Engineer: The target is a phosphopantetheine binding protein from Myceligenerans.

Target sequence: MKAEKDERVDPGTMSAAIGETMGEVLGVAALGADEDFFARGGDSLRALEMVSRLGSHPAVPLARSSEAQSRLVESVFVDGTPAGLATVLTEFENH

Starting binder: MSEDERIAILVELFDKLLDAVRSYERAVREGKIRGDENLEDILRSTYARLLERASDNPEALERFRELIRRKLRDMDSEFARELLDEFERFIARR

Co-folded model of the target and the binder:
């Protein structure tokens, strides 16, 4: 690995991991940071599955607690983009 | 953000959460997925959180009640009954 650093809390790294997880749940390629989960064919059940997977994703350790997962569910219904969810998680940690 | 806008957002979130509960229950009933305690925990936790966020707002709670009547009361499942009972206990404390 060329530029090793702790990218688990880096918003860009989390956004990429979230987009990959969204793509996996929807059966499509990873979603870009500004692509909305629901616009790409997501629904409420798939959103739950996506959040559940994030809770065990090594690149998104901030999503592990039940409080973080509930906050992600609330957030995906309002702003369902990888960047939006990554921002929610970084704001959640700081509080 | 105005109080009216905050209430509308909260009610929309609750509406979407109940749609998620319905979609989950339908998928289990139709055999498309097995019952999944992790998904139920996420749903239960989010439900409780939204009730707490609405706790000091009678208008939001009344709109939650209407959504529950339309989307939760017609489901014949133990999980749906637990959510309904939690709402009624939450309201009774008011």
């Amino acid at each position: 690995m060329k530029a090793e650093k702790d990218e688990r809390v880096d918003p860009g790294t989390m956004s990429a991991a979230i987009g990959e997880t969204m793509g996996e749940v929807l059966g499509v390629a990873a979603l870009g940071a500004d692509e909305d989960f629901f616009a790409r064919g997501g629904d409420s059940l798939r959103a739950l599955e996506m959040v559940s997977r994030l809770g065990s994703h090594p690149a998104v350790p901030l999503a592990r607690s039940s409080e973080a997962q509930s906050r992600l569910v609330e957030s995906v219904f309002v702003d369902g983009t990888p960047a939006g969810l990554a921002t929610v998680l970084t704001e959640f940690e700081n509080h | 953000m105005s109080e009216d806008e905050r209430i509308a957002i909260l009610v929309e979130l609750f509406d979407k959460l109940l749609d998620a509960v319905r979609s989950y229950e339908r998928a289990v009933r139709e055999g498309k997925i097995r019952g999944d305690e992790n998904l139920e925990d996420i749903l239960r936790s989010t439900y409780a959180r939204l009730l707490e966020r609405a706790s000091d707002n009678p208008e939001a709670l009344e709109r939650f009640r209407e959504l529950i009547r339309r989307k939760l009361r017609d489901m014949d499942s133990e999980f749906a009954r637990e959510l309904l009972d939690e709402f009624e206990r939450f309201i009774a404390r008011r």

Analyst: All structures and binding effects here are computed predictions, not measurements.

Engineer: What does L39R/R53N do to the starting binder?

Analyst: Predicted affinity decreases sharply, and no reliable complex emerges. Binder Leu39 had rested against target Leu48 and Glu49, while binder Arg53 formed a salt bridge with target Glu74. Putting a charge beside a leucine or removing the ion pair could each be responsible.

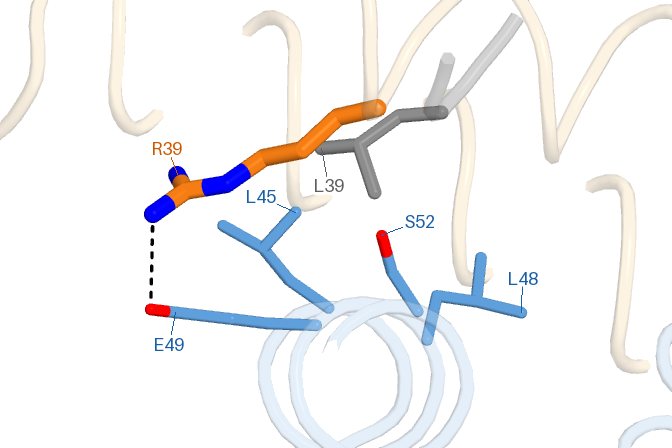
L39R near target Leu45, Leu48, Glu49 and Ser52, with the old side chain gray, the new one orange and the target's residues blue. Only one of the repeated predictions is pictured each time, with dashes for its possible hydrogen bonds; some don't hold up in repeat predictions, and the text doesn't count them.

Engineer: How about L13I/R81Q?

Analyst: It ranks better and becomes the parent sequence. In helix 1, binder residue 13 shifts from target Phe77 to Glu74 and Val78. Binder Leu17 now covers Phe77, and binder Ser45 gains a hydrogen bond to target Ser66. Residue 81, in helix 4, has no lasting target contact in either form, so repacking around the branched isoleucine seems the likelier cause, though neither edit is tested alone.

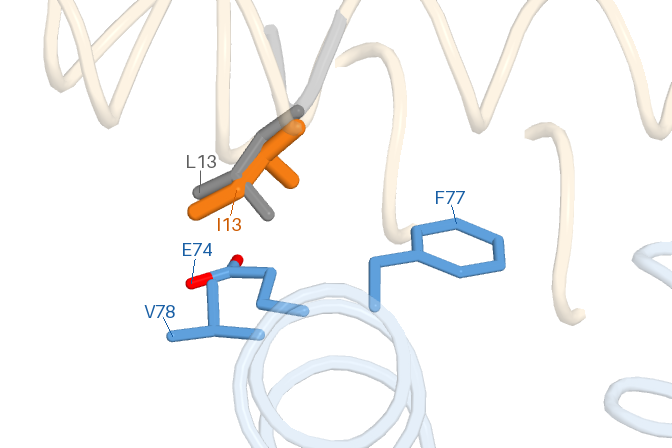
L13I with target Glu74, Phe77 and Val78.

Engineer: What happens with L39K/R49F?

Analyst: The design falls far behind in the prediction, with no dependable binding mode. Lysine puts a charge where binder Leu39 met target Leu48, and phenylalanine cannot keep binder Arg49's salt bridge to target Glu74. Either change to helix 2 could be costly.

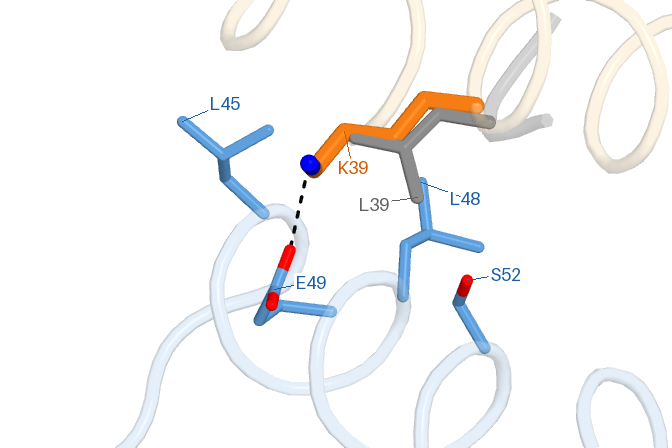
L39K beside target Leu45, Leu48, Glu49 and Ser52.

Engineer: And I42V/R49I?

Analyst: Predicted binding is greatly reduced. Binder residue 42 keeps target Gln69 but trades Ser52 for Val73. Binder Ile49 only grazes target Ser70 and Glu74, and the salt bridge is gone. The binder's Leu17, Tyr24 and Leu50 also lose their packing, suggesting that both helices loosen.

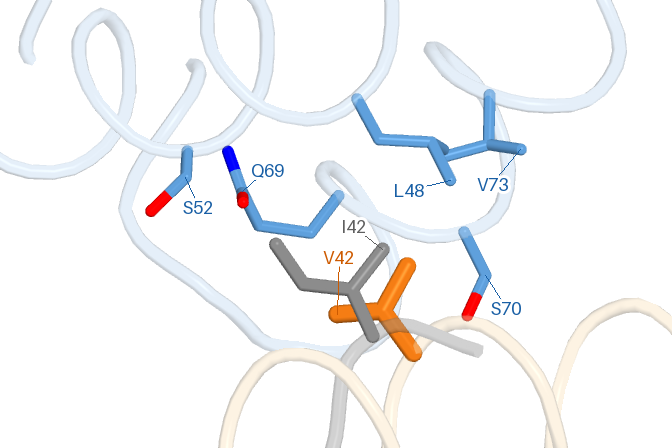
I42V among target Leu48, Ser52, Gln69, Ser70 and Val73.

Engineer: How does I13M/T46Y fare?

Analyst: It ranks far worse, and its placement on the target is uncertain. Binder Thr46 had hydrogen-bonded to target Ser70 and nestled against Val73, a spot that may be too tight for tyrosine. The flexible methionine might also disturb residue 13's fit against target Glu74 and Val78.

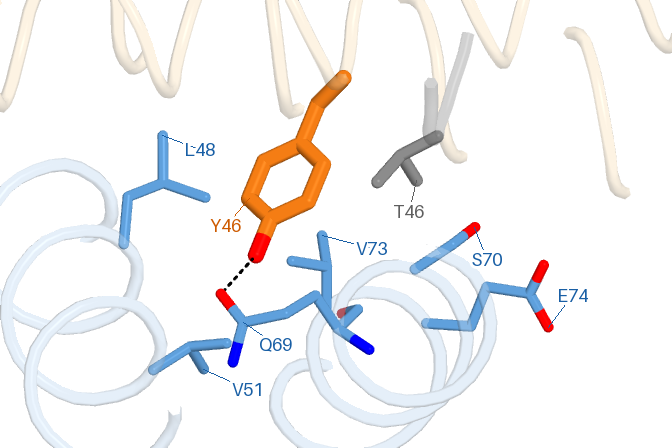
T46Y with target Leu48, Val51, Gln69, Ser70, Val73 and Glu74.

Engineer: What comes of A20G/Y24T?

Analyst: Predicted binding is essentially unchanged, so the parent sequence stays. Binder Ala20 had lain against target Ser44 and Leu48, and binder Tyr24 against target Leu45. Their smaller replacements only brush that patch, but binder Lys16 gains a backbone hydrogen bond to Ser44, which may compensate.

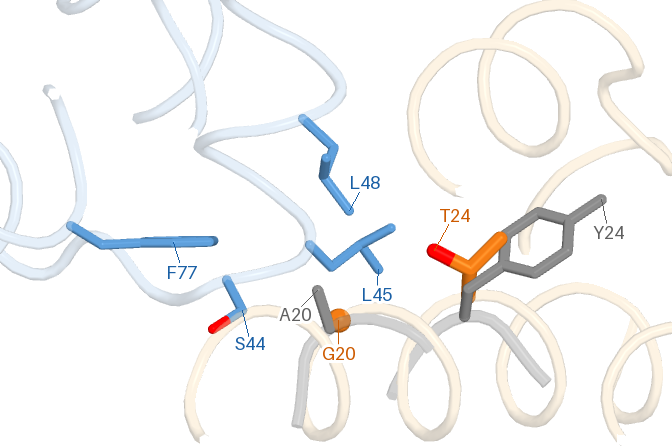
A20G/Y24T facing target Ser44, Leu45, Leu48 and Phe77.

Engineer: What about K16N/I42M?

Analyst: The modelled interface deteriorates badly. Binder Asn16 still meets target Phe77, while the longer Met42 keeps target Ser52 and reaches Val51 and Val73 instead of Gln69. Binder Leu17 loses Phe77 and binder Ser45 loses its hydrogen bond, so the edits may shift how the helices sit.

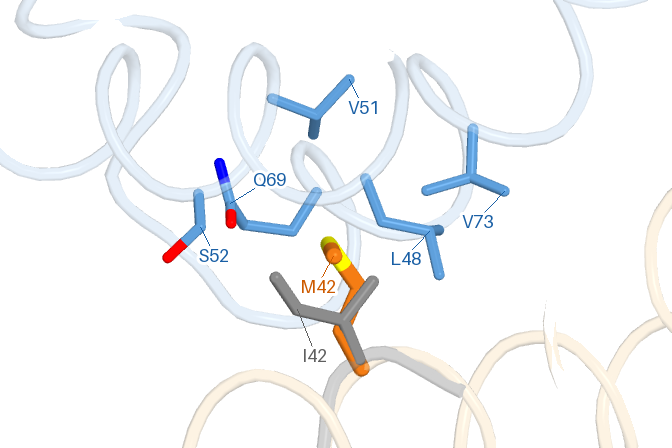
I42M among target Leu48, Val51, Ser52, Gln69 and Val73.

Engineer: And I13V/L43Y?

Analyst: This design ranks far worse. Binder Val13 contacts target Glu74 and Phe77, giving up Val78, and binder Tyr43 meets target Leu48 as leucine did. The binder's Leu17 packing and Ser45 hydrogen bond disappear again, perhaps because valine is too short or tyrosine too bulky.

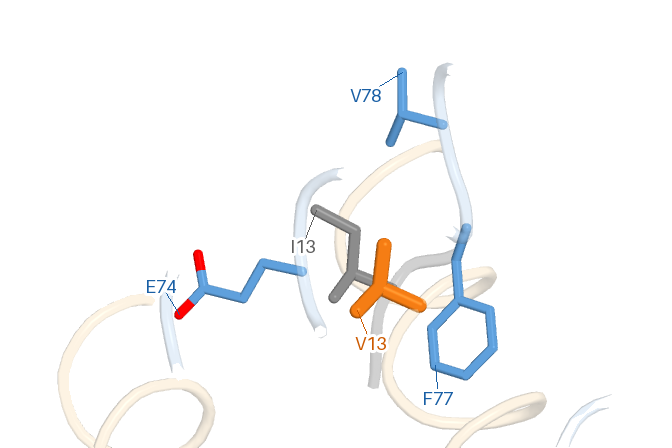
I13V beside target Glu74, Phe77 and Val78.

Engineer: What does L43D/R49E give?

Analyst: A steep decrease in predicted affinity, with no trustworthy complex. Aspartate puts a charge where binder Leu43 covered the hydrophobic target Leu48. Glutamate at binder position 49 would probably repel target Glu74, which arginine had attracted.

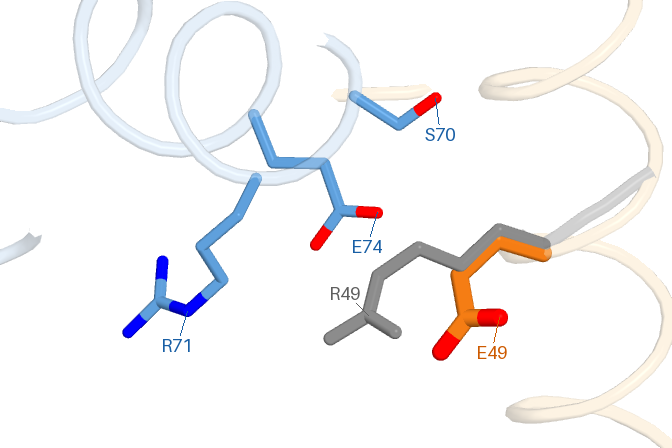
R49E laid onto the parent's pose, near target Ser70, Arg71 and Glu74.

Engineer: How does I13K/K16R compare?

Analyst: It ranks about level and is not carried forward. Binder Lys13 keeps the packing against target Glu74 and Val78 and adds a salt bridge to Glu74. Binder Arg16 stays on target Phe77 and hydrogen-bonds to its backbone. However, binder Thr46 loses its hydrogen bonds to target Ser70, possibly cancelling those gains.

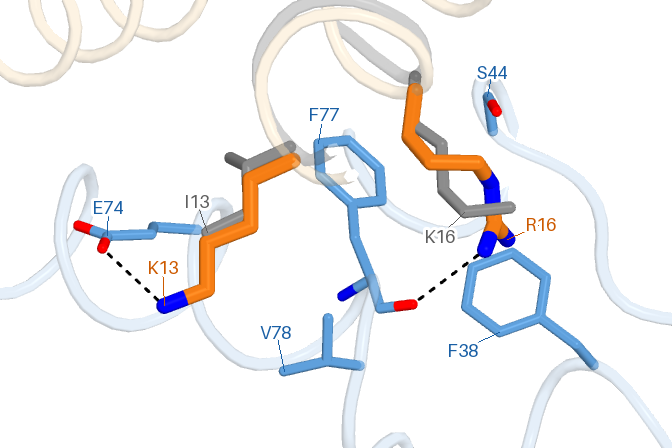
I13K/K16R with target Phe38, Ser44, Glu74, Phe77 and Val78.

Engineer: What about N38L/R49N?

Analyst: Predicted binding is much reduced. Binder residue 38 hardly reaches target Ser52 before or after. The short, neutral Asn49 cannot form the salt bridge to target Glu74, and binder Leu17 slips off target Phe77. Losing arginine looks the likelier cause.

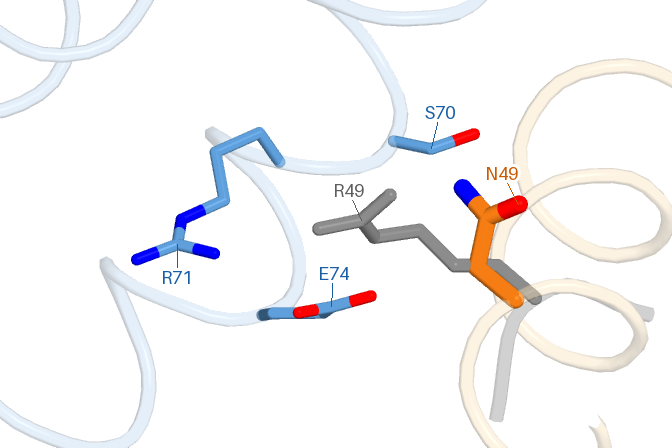
R49N near target Ser70, Arg71 and Glu74.

Engineer: And I9L/A20Y?

Analyst: It comes out far behind in the prediction. Binder residue 9 loses only a faint contact with target Val78. Binder Tyr20 still lies against target Ser44 and Leu48, but the binder's Leu17, Tyr24 and Ser45 lose contacts, even as Ile42 gains target Val73. The large ring may wedge the surfaces apart.

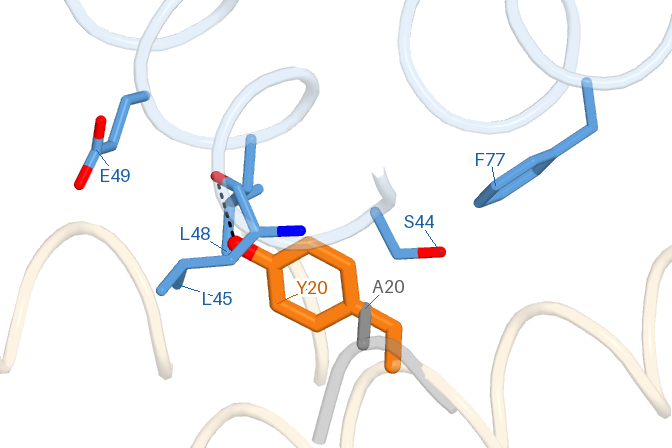
A20Y facing target Ser44, Leu45, Leu48, Glu49 and Phe77.

Engineer: What happens with A27W/I42T?

Analyst: The modelled interface deteriorates greatly. Binder Trp27 settles against target Leu45, which alanine scarcely reached. But binder Thr42 keeps only target Gln69, losing Ser52, and binder Ser45 loses its bond to target Ser66. The smaller, more polar threonine may fill isoleucine's space poorly, though tryptophan could share the blame.

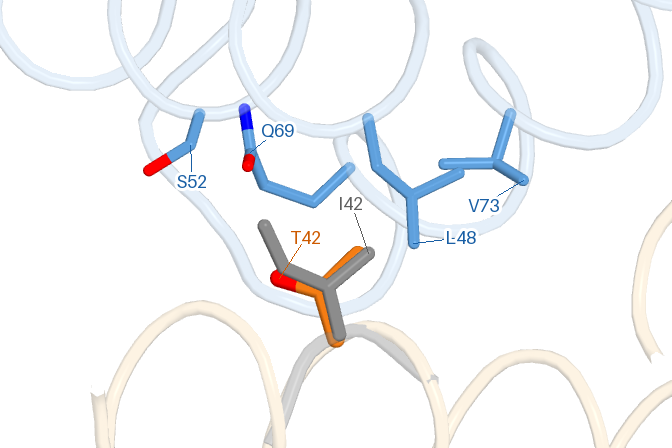
I42T among target Leu48, Ser52, Gln69 and Val73.

Engineer: How does L17K/R53F do?

Analyst: Predicted affinity decreases heavily, leaving no credible bound arrangement. Lysine brings a charge to where binder Leu17 covered target Phe77, and phenylalanine removes binder Arg53's salt bridge to target Glu74. Both are plausible penalties.

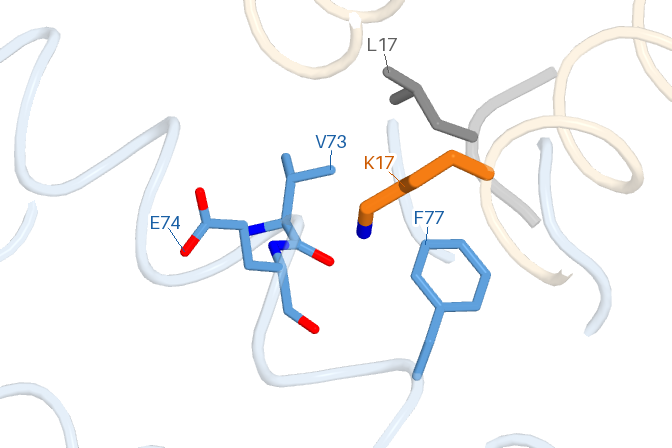
L17K beside target Val73, Glu74 and Phe77.

Engineer: What about A20G/I33M?

Analyst: Predicted binding is improved, and this becomes the parent sequence. Binder Gly20 only skims target Ser44, Leu45 and Leu48. In a binder loop, Met33 lightly touches target Leu45 and Glu49, where isoleucine had no stable contact. Binder Ser45 adds a hydrogen bond to target Ser70, and binder Lys16 gains a backbone hydrogen bond to Ser44. The latter appears in both Gly20 designs, suggesting that glycine permits a closer approach, but neither edit can take sole credit.

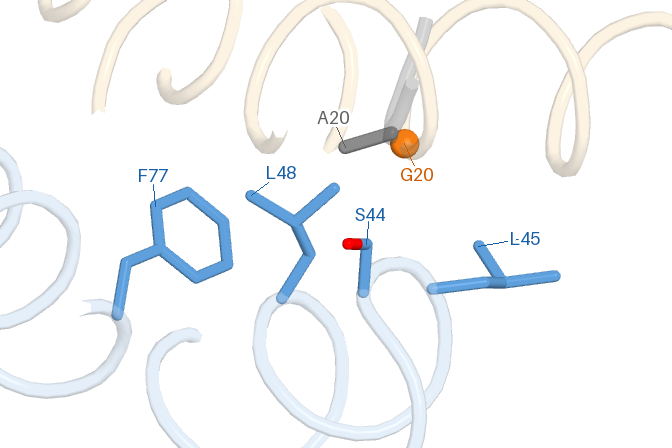
A20G facing target Ser44, Leu45, Leu48 and Phe77.

Engineer: And I42V/S45G?

Analyst: The design ranks worse. Binder Val42 retains target Gln69 but loses Ser52. Without serine's hydroxyl, binder Gly45 gives up the hydrogen bonds to target Ser66 and Ser70. Both losses probably weaken helix 2's hold.

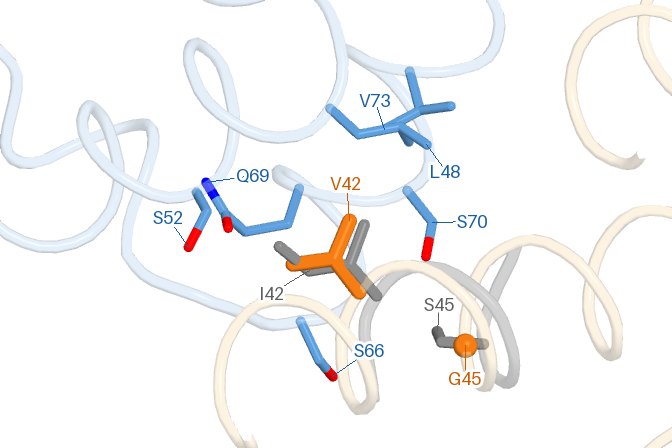
I42V/S45G with target Leu48, Ser52, Ser66, Gln69, Ser70 and Val73.

Engineer: What does E12F/L17K do?

Analyst: Predicted binding is severely reduced, and no reliable pose is found. Binder Glu12 had only grazed target Phe77, whereas binder Leu17 sat against it. Both Lys17 designs fare this way, suggesting that a charge there suits the ring poorly, although each carries another edit.

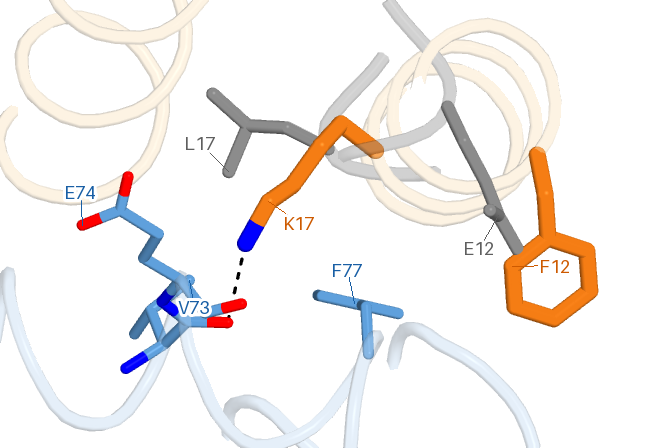
E12F/L17K near target Val73, Glu74 and Phe77.

Engineer: Which design is best overall?

Analyst: The one carrying L13I/A20G/I33M/R81Q, which ranks far better than the start and has a confidently predicted interface.

Its sequence: MSEDERIAILVEIFDKLLDGVRSYERAVREGKMRGDENLEDILRSTYARLLERASDNPEALERFRELIRRKLRDMDSEFAQELLDEFERFIARR

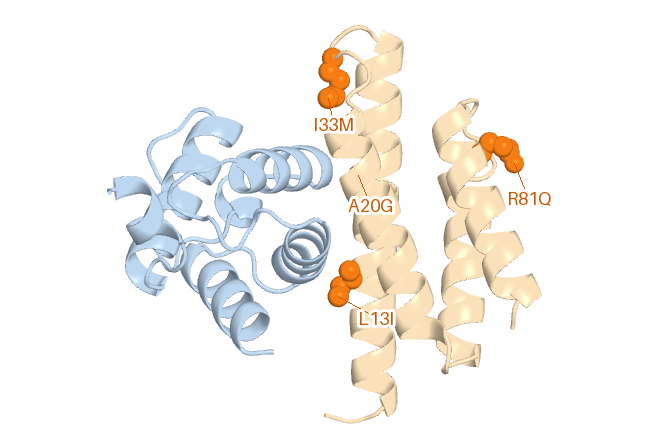
The final complex, with the target pale blue, the binder pale orange and side chains that differ from the start as orange spheres.

Engineer: So what does this target want from a binder?

Analyst: The predictions favor two helices combining hydrophobic packing with polar anchors. On binder helix 1, Ile13 meets target Glu74 and Val78, Lys16 and Leu17 cover target Phe77, and Ser23 and Tyr24 lie against target Leu45. Position 20 is best kept small, with glycine accompanying a backbone hydrogen bond from Lys16 to target Ser44.

On binder helix 2, they favor leucines at 39 and 43 against target Leu48, and isoleucine at 42 against target Ser52 and Gln69. Small hydroxyl side chains at 45 and 46 suit target Ser66 and Ser70, while arginines at 49 and 53 pair with target Glu74.

Since the edits come in pairs, individual penalties are inferred. The predictions disfavor charges at binder positions 17, 39 and 43, tyrosine at 20, 43 or 46, and replacing Ile42, Ser45 or either of those arginines. A new local contact tends not to help when established ones are lost elsewhere.